Mutating a nanobody against a DUF7079 family protein

The target is a DUF7079 family protein from an unclassified Luteimonas.

Target sequence: MPPSNKASPVQPSVEPKRLQLWQALSALFLDTEIDDGAIAAIARVVRDTSYSADEVHRALWGEVYPVLAPNLRSVAGNWSGWSDAWLLVHLRVHIGAVPTPRGRVAAAIVHDWTRVAAHLPPEFA

Starting nanobody, numbered sequentially along the chain: EVQLVESGGGLVQTGDSLRLSCAASGSTSSIEVMAWFRQAPGKQRELVARVTIDPSEYYADFAKVRFTISRDTAKQTVYLQMSSLRPEDTAVYYCAVSKKFKLYWGQGTQVTVSS

Structure prediction before any mutation:
């Protein structure tokens, strides 16, 4: 039974494939330029995890973005990535609707996500 | 630099309770998350539970009912209260704390649950 997000301090469990999705999406937040090879690699992981477009949207904007967006606002940000253990202790599964954020960092993520989605079925765009 | 000292492990019987403690020292003012992981022989290290500063708790499925994580901010100490222990909970339990991009790890404390 999943925990309620209304008043519960307990977060839903993290499946191994959700961690794989988080790792792939985290690459969009590295303090470095993302080349076409890296974009294609992200898309392969998204396909391999078999999450729906709605769930990937929720993972990107509700789970990864709130934690990792500050890295793109920092001068001395992480450019080499995050360990599985680090992601597990920092990210939380989000339940519910997630609006796409506004602002310069969000726009940059939308740009790179559009490049990823070009490798995926149209509903991921 | 952060140093972690775990305590409270040991040999117990099925159904017993055990409380693990992990005290953080050194540069502790910017610790973001405190967590417990475990590693059974031949298996990968897995997250048991974590607690953030604001606070927010997460438990793996196997831990949701039987284990409780808590934090004493004044002592910079994290606890794992384990109840209704089973032989499958046998593992080395590791304390971890997050500071910026990095996790710091304790040396681990052995928990052995006999049938």
């Amino acid at each position: 039974m999943p925990p309620s997000n209304k008043a519960s301090p307990v977060q839903p469990s993290v499946e191994p494939k959700r961690l794989q999705l988080w790792q792939a999406l985290s690459a969009l937040f590295l303090d470095t330029e993302i080349d076409d090879g890296a974009i294609a690699a992200i898309a392969r992981v998204v396909r391999d995890t078999s999450y729906s477009a709605d769930e990937v949207h929720r993972a990107l904007w509700g789970e990864v973005y709130p934690v990792l967006a500050p890295n793109l606002r920092s001068v001395a940000g992480n450019w080499s990535g995050w360990s599985d253990a680090w992601l597990l202790v920092h990210l939380r599964v989000h339940i519910g609707a997630v609006p796409t954020p506004r602002g310069r960092v969000a726009a940059a993520i939308v740009h790179d996500w559009t490049r990823v989605a070009a490798h995926l079925p149209p509903e991921f765009a | 630099e952060v140093q972690l000292v775990e305590s409270g492990g040991g040999l117990v019987q099925t159904g017993d309770s055990l409380r693990l403690s992990c005290a953080a020292s050194g540069s502790t003012s910017s610790i973001e998350v405190m967590a417990w992981f475990r590693q059974a022989p031949g298996k990968q290290r897995e997250l048991v539970a974590r607690v953030t500063i604001d606070p927010s708790e997460y438990y793996a499925d196997f831990a949701k009912v039987r284990f409780t994580i808590s934090r004493d901010t004044a002592k910079q100490t994290v606890y794992l209260q384990m109840s209704s222990l089973r032989p499958e909970d046998t593992a080395v339990y590791y304390c971890a704390v997050s500071k910026k991009f990095k996790l710091y790890w304790g040396q681990g404390t052995q928990v052995t649950v006999s049938s």

All structures and binding effects described here are computed predictions, not experimental measurements.

The first round changes A to W at position 35 and Y to L at position 59, and the pair is predicted to be very damaging. The binder's A35, in CDR1, only grazes target V89, while Y59, in CDR2, rests against target V10. The variant has no reliable placement on the target, so its new contacts are unknown. Tryptophan may be too large for the space beside V89, though the smaller side chain at 59 could also matter.

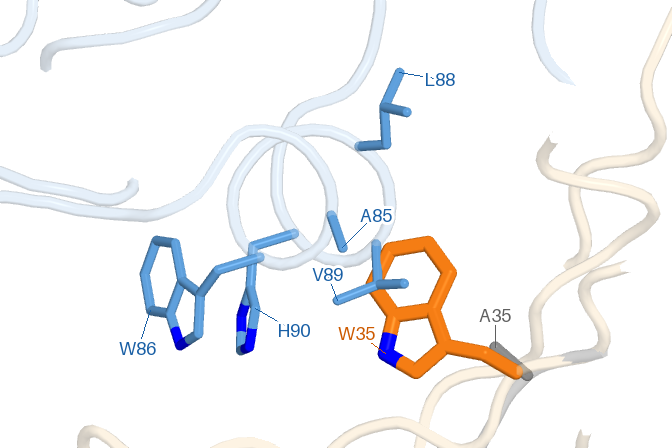
A to W at position 35, overlaid on the earlier pose near target L88, V89 and H90, with the old side chain gray, the new one orange and target residues blue. Here and below, any dashes link polar atoms that lie close in one sampled model; only those that persist from model to model count as bonds in the text.

Changing Y to I at position 58 and F to H at position 101 is predicted to be tolerated, with no real gain. In CDR2, Y58 lies against target Q11, S13 and V14 and hydrogen bonds to the V14 backbone, whereas isoleucine meets target R92 instead. In CDR3, histidine keeps phenylalanine's contact with target N78, adds a hydrogen bond to target W82 and bonds through its backbone to target W86. Binder K64 also gains a bond to the backbone of target Q11. The gains and losses may cancel, and the starting sequence remains the working design.

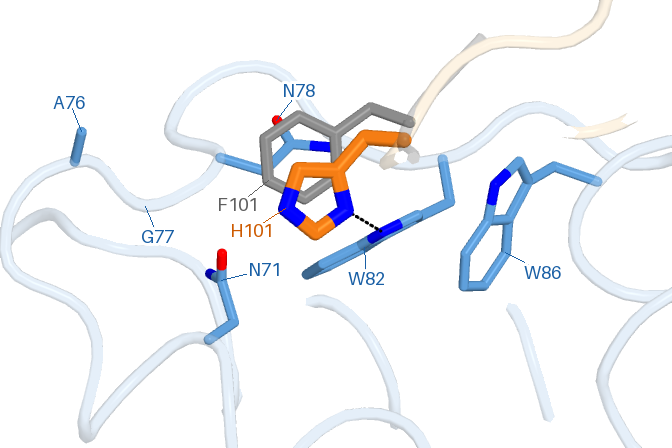
F to H at position 101, with target N78, W82 and W86.

Next come S to L at position 56 and F to E at position 101, which are expected to reduce affinity sharply. The binder's S56, in CDR2, only brushes target Q11 and R92, and F101 leans on target N78. No convincing complex emerges for the variant. Putting a charge in place of an aromatic ring near the target's tryptophans is a plausible cost, but it cannot be separated from the effect of the leucine.

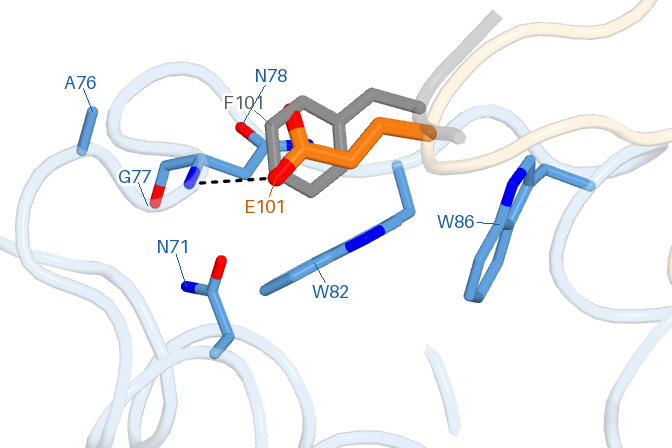
F to E at position 101, beside target N78, W82 and W86.

V to P at position 33, together with K to Q at position 100, is expected to enhance affinity. Proline in CDR1 touches target V89 and H90, just as valine does. In CDR3, K100 makes a backbone hydrogen bond to target W86, while glutamine has no lasting contact. These contacts do not explain the gain, although proline might help by stiffening its loop. Both mutations enter the working design.

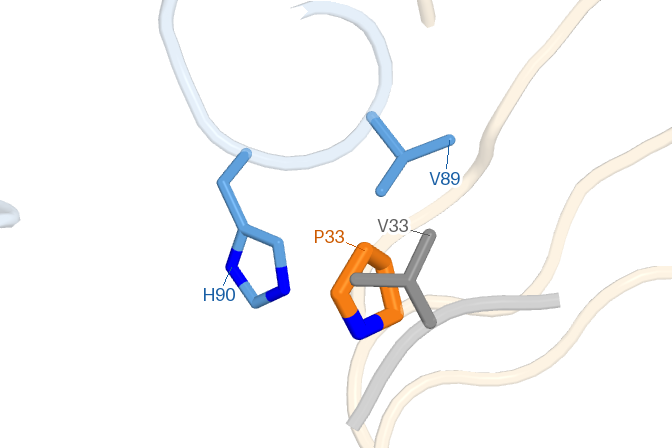
V to P at position 33, with target V89 and H90.

The following round pairs S to G at position 56 with L to Y at position 103 and is predicted to be severely damaging. In the working design, S56 now hydrogen bonds to target R92, and L103 in CDR3 sits against A85 and W86 on a target helix. Glycine removes the bonding hydroxyl, and tyrosine may crowd the helix. Either could be why the variant cannot be placed with confidence.

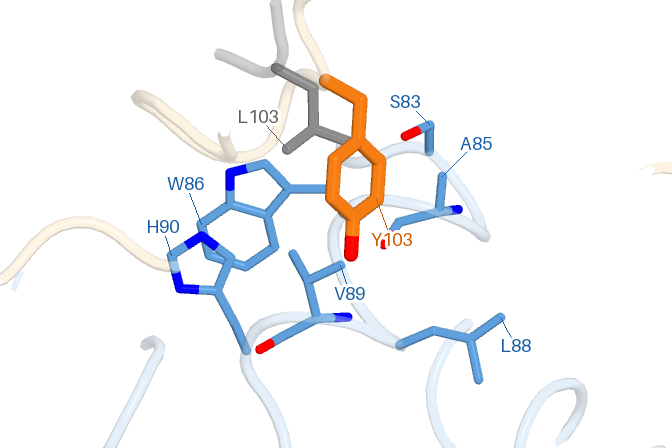
L to Y at position 103, overlaid on the earlier pose near target A85, W86 and V89.

S to G at position 56 appears again, now with F to N at position 101, and is expected to reduce affinity greatly. Besides giving up the serine that bonds to target R92, the binder loses a ring that now nestles among target N71, W82 and W86. A small polar amide is probably a poor substitute against those tryptophans, though there is no dependable structure in which to check.

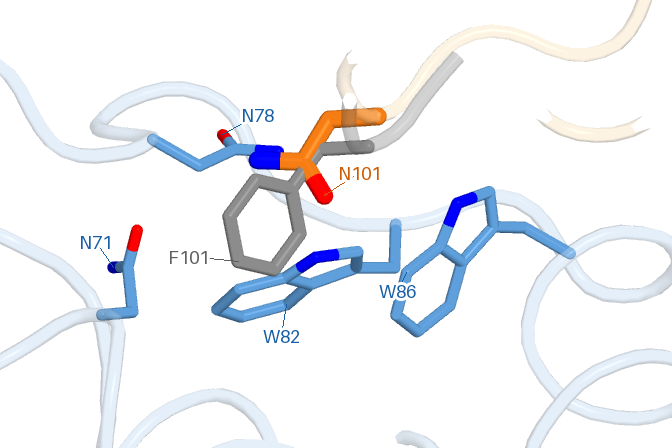
F to N at position 101, among target N71, N78, W82 and W86.

Swapping Y to F at position 58 and F to L at position 101 is predicted to be damaging. Without the hydroxyl, binder F58 loses the hydrogen bond to the target V14 backbone, although it touches target P12, S13, V14 and V93. Binder L101 keeps its hold on target W86 and reaches H90, but leaves N71 and W82. Elsewhere, binder R50 gains a bond to the target L91 backbone and binder L103 meets target V89, while binder P33 parts from target H90. The new contacts apparently do not repay the lost ones, and neither mutation is kept.

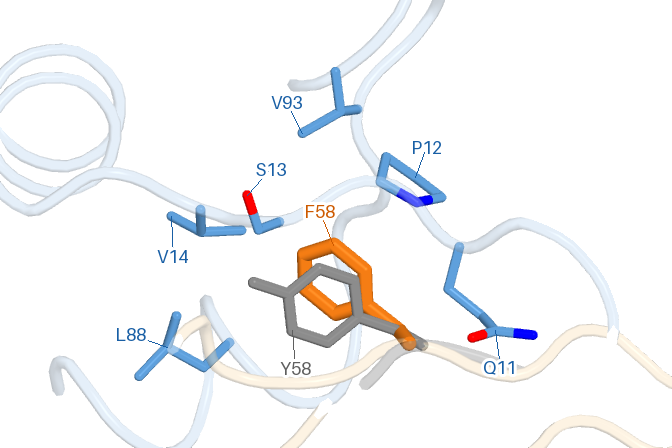
Y to F at position 58, with target P12, S13, V14 and V93.

With A to G at position 35 and Y to R at position 58, the change is expected to reduce affinity steeply. Binder A35 has only a glancing contact with target V89, but Y58 covers target S13 and V14 and bonds to the latter's backbone. The variant finds no clear binding position. Arginine would bring a positive charge near target R92, and glycine may loosen the nanobody's own fold.

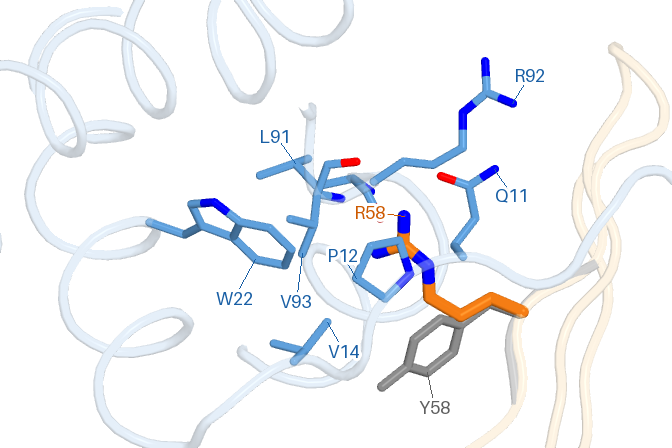
Y to R at position 58, overlaid on the earlier pose near target Q11, V14 and R92.

R to F at position 50 and P to D at position 55, both in CDR2, are predicted to be highly damaging. Binder P55 has no stable partner here. R50, however, lies against target V89 and R92 and hydrogen bonds to the V89 backbone. Phenylalanine removes the like charge next to R92 but cannot donate that bond, which may be the greater loss. The variant's placement is too uncertain to tell.

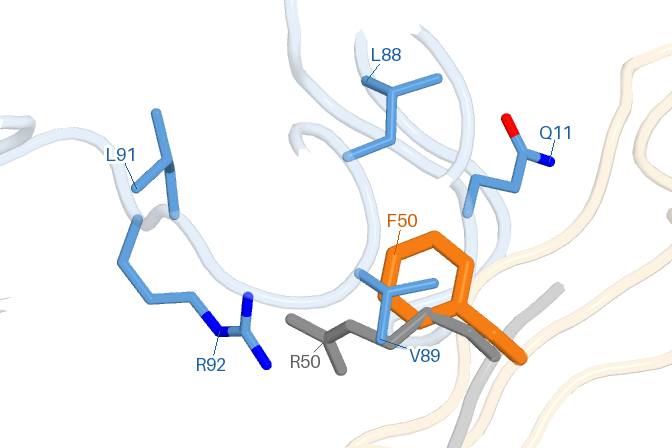
R to F at position 50, with target L88, V89, L91 and R92.

Another CDR2 pair, E to Y at position 57 and Y to M at position 59, is expected to leave affinity about the same. Binder E57 skims target P9, V10 and Q11, and tyrosine similarly skims S8, P9 and Q11. Neither residue at 59 holds a steady contact in this setting, and binder K64 loses a hydrogen bond to target S13. Such light engagement may explain the indifference. The working design stays as it is.

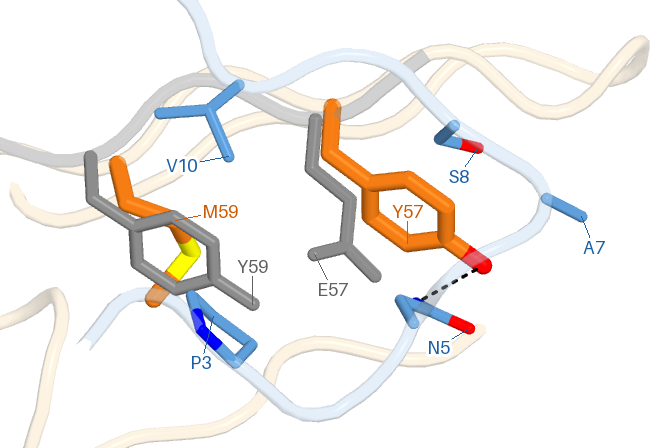
E to Y at position 57 and Y to M at position 59, near target A7, S8 and V10.

Mutating R to S at position 50 and L to A at position 103 is predicted to be very damaging. Both side chains shrink. Serine is unlikely to reach the target V89 backbone as arginine does, and alanine offers target A85 and W86 much less surface than leucine. No trustworthy complex results, perhaps because the grip on the helix loosens at both positions.

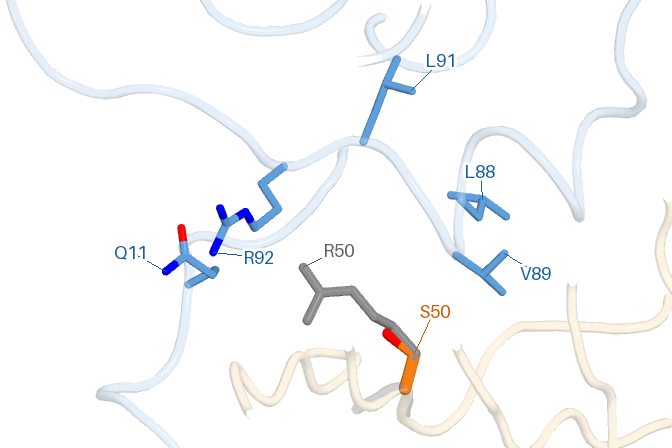
R to S at position 50, overlaid on the earlier pose near target V89, L91 and R92.

Y to V at position 59 plus L to W at position 103 is expected to reduce affinity by a wide margin. Binder Y59 has no persistent target contact, whereas L103 fits against target A85 and W86. Suspicion therefore falls on the bulky tryptophan, but the variant has no settled pose and the valine cannot be cleared.

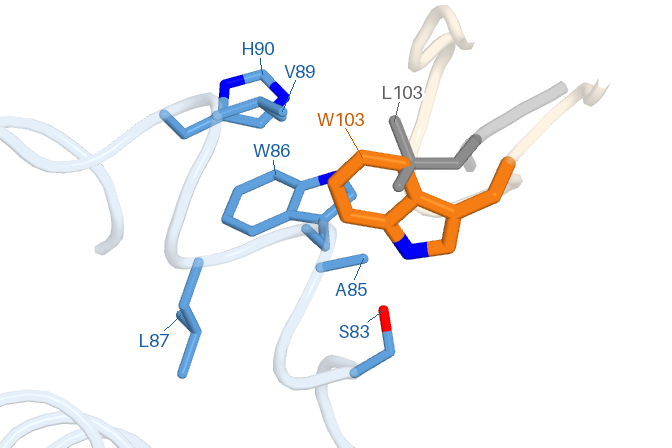
L to W at position 103, overlaid on the earlier pose near target A85, W86 and V89.

Within CDR3, S to R at position 98 and L to H at position 103 are predicted to be strongly damaging. Binder S98 touches target H90 and hydrogen bonds to it, at a distance that a long arginine would probably struggle to fit. Histidine meanwhile puts a polar ring where leucine meets target A85 and W86. The new contacts cannot be modelled reliably.

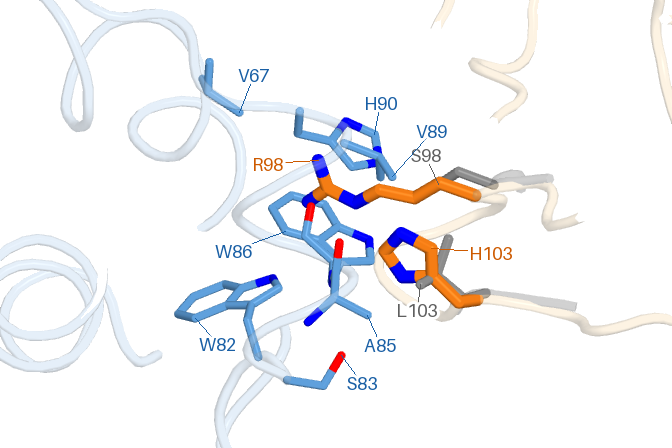
L to H at position 103 and S to R at position 98, overlaid on the earlier pose near target A85, W86 and H90.

Back in CDR2, P to W at position 55 and S to Q at position 56 are expected to reduce affinity heavily. Binder P55 makes no regular contact, but it may shape the turn that presents S56 for its hydrogen bond to target R92. Larger residues could disturb that turn, which would fit the lack of a well-defined complex.

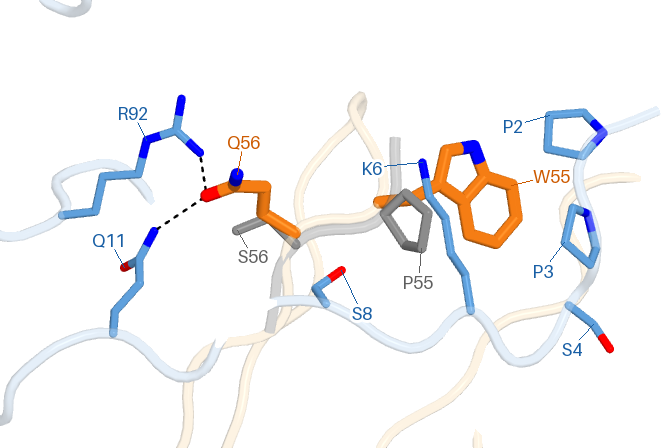
P to W at position 55 and S to Q at position 56, with target S8, Q11 and R92.

Pairing R to A at position 50 with L to I at position 103 is predicted to be severely damaging. Alanine cannot replace arginine's hydrogen bond to the target V89 backbone. Isoleucine stays hydrophobic, but its different branching may fit target A85 and W86 less well. The variant has no credible placement, and the loss of arginine alone might account for that.

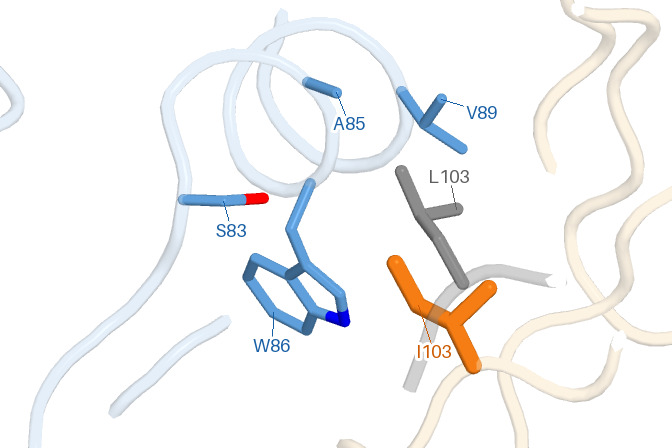
L to I at position 103, with target A85, W86 and V89.

The next round makes S to N at position 56 and Y to L at position 58, and is predicted to be highly advantageous. Asparagine rests against target R92 in place of serine's hydrogen bond, and binder D54 now forms a salt bridge with that arginine. Leucine gives up tyrosine's bond to the target V14 backbone but lies along target Q11, S13 and V14. Binder R50 adds hydrogen bonds to target Q11 and the L91 backbone. The pair may let CDR2 settle more snugly, though neither mutation can be credited alone. Both join the working design.

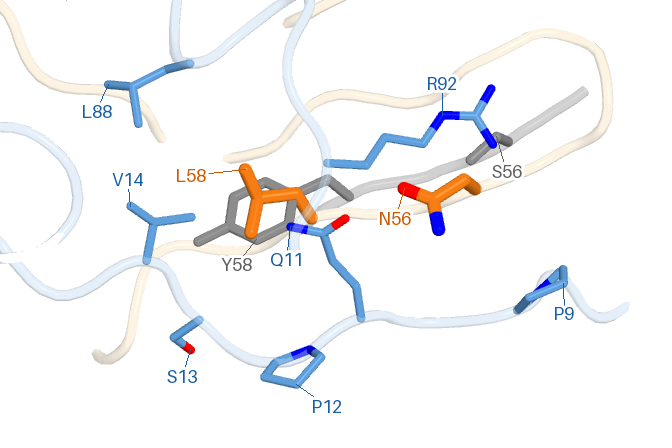
Y to L at position 58 and S to N at position 56, with target Q11, S13, V14 and R92.

N to S at position 56, along with Y to W at position 59, is expected to reduce affinity. The restored serine has no lasting partner, where asparagine meets target R92. Binder Y59 now touches target V10 and bonds through its backbone to target S13, while tryptophan lies against target A7 instead. The nanobody sits differently on the target, which suggests that the pair upsets the arrangement of CDR2.

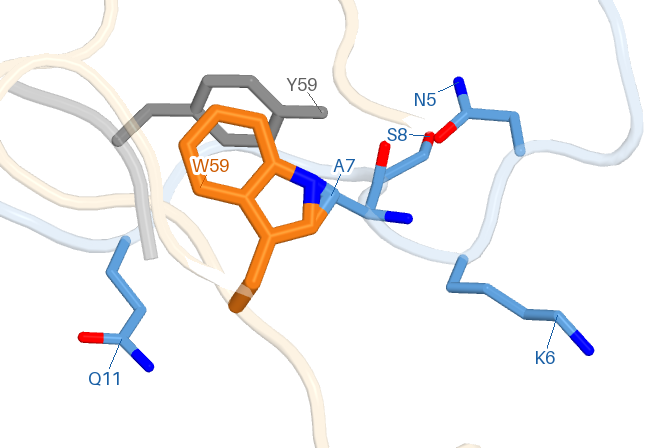
Y to W at position 59, with the old binder overlaid on the new pose near target K6, A7 and S8.

R to K at position 50 and N to V at position 56 are predicted to be very damaging. Binder R50 hydrogen bonds to target Q11 and to the backbones of L88, V89 and L91. Lysine keeps the charge, but its single amino group probably cannot span those partners. Valine also removes the polar amide beside target R92. Without a reliable complex, either explanation remains possible.

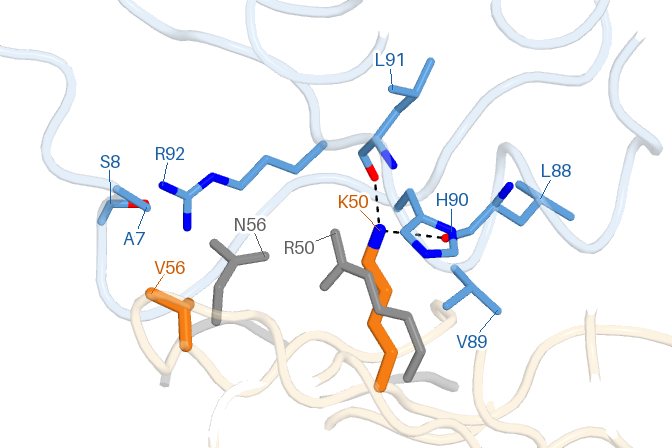
R to K at position 50 and N to V at position 56, with target L88, V89, L91 and R92.

Changing Y to M at position 59 and F to S at position 101 is expected to reduce affinity sharply. The binder loses one ring against target V10 and another against target W86 and H90, and its position becomes uncertain. The earlier tolerance of methionine points toward the serine, although Y59 has since gained contacts and may now matter more.

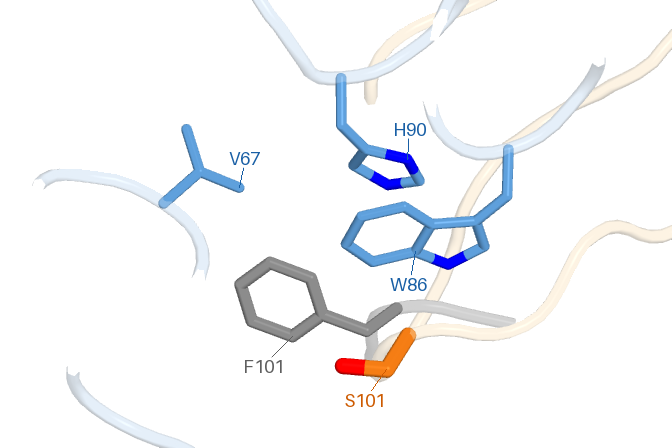
F to S at position 101, overlaid on the earlier pose near target V67, W86 and H90.

The best design overall carries V to P at position 33, S to N at position 56, Y to L at position 58 and K to Q at position 100. Together they are expected to enhance affinity greatly over the start, and the interface is modelled with confidence.

Final nanobody: EVQLVESGGGLVQTGDSLRLSCAASGSTSSIEPMAWFRQAPGKQRELVARVTIDPNELYADFAKVRFTISRDTAKQTVYLQMSSLRPEDTAVYYCAVSKQFKLYWGQGTQVTVSS

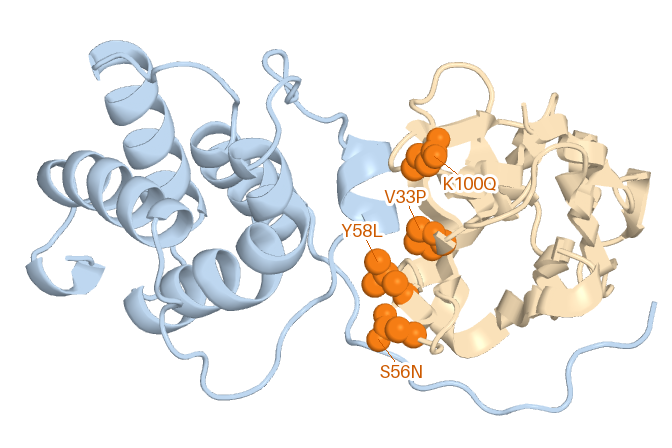
The whole final complex, with the target pale blue, the binder pale orange and the side chains that differ from the start as orange spheres.

The predictions favor a binder that covers the target helix from A85 to H90 with hydrophobic side chains, here P33, F37, L47, F101, L103 and W105, and offers target H90 a small hydrogen-bonding partner at 98. They favor arginine at binder position 50, linking the backbone at the helix's end to target Q11. Around target R92, the preferred binder has aspartate at 54 for a salt bridge and a compact polar residue, asparagine, at 56. Along the target loop from S8 to V14, binder E57 and Y59 supply backbone hydrogen bonds, L58 a moderately sized nonpolar surface and D61 a bond to target S13.

Because the mutations come in pairs, the warnings are tentative. The predictions argue against replacing binder R50, even with lysine, against reshaping binder L103 or A35, against arginine at 58 or 98, and against small polar or charged residues at 101, where an aromatic ring fares best.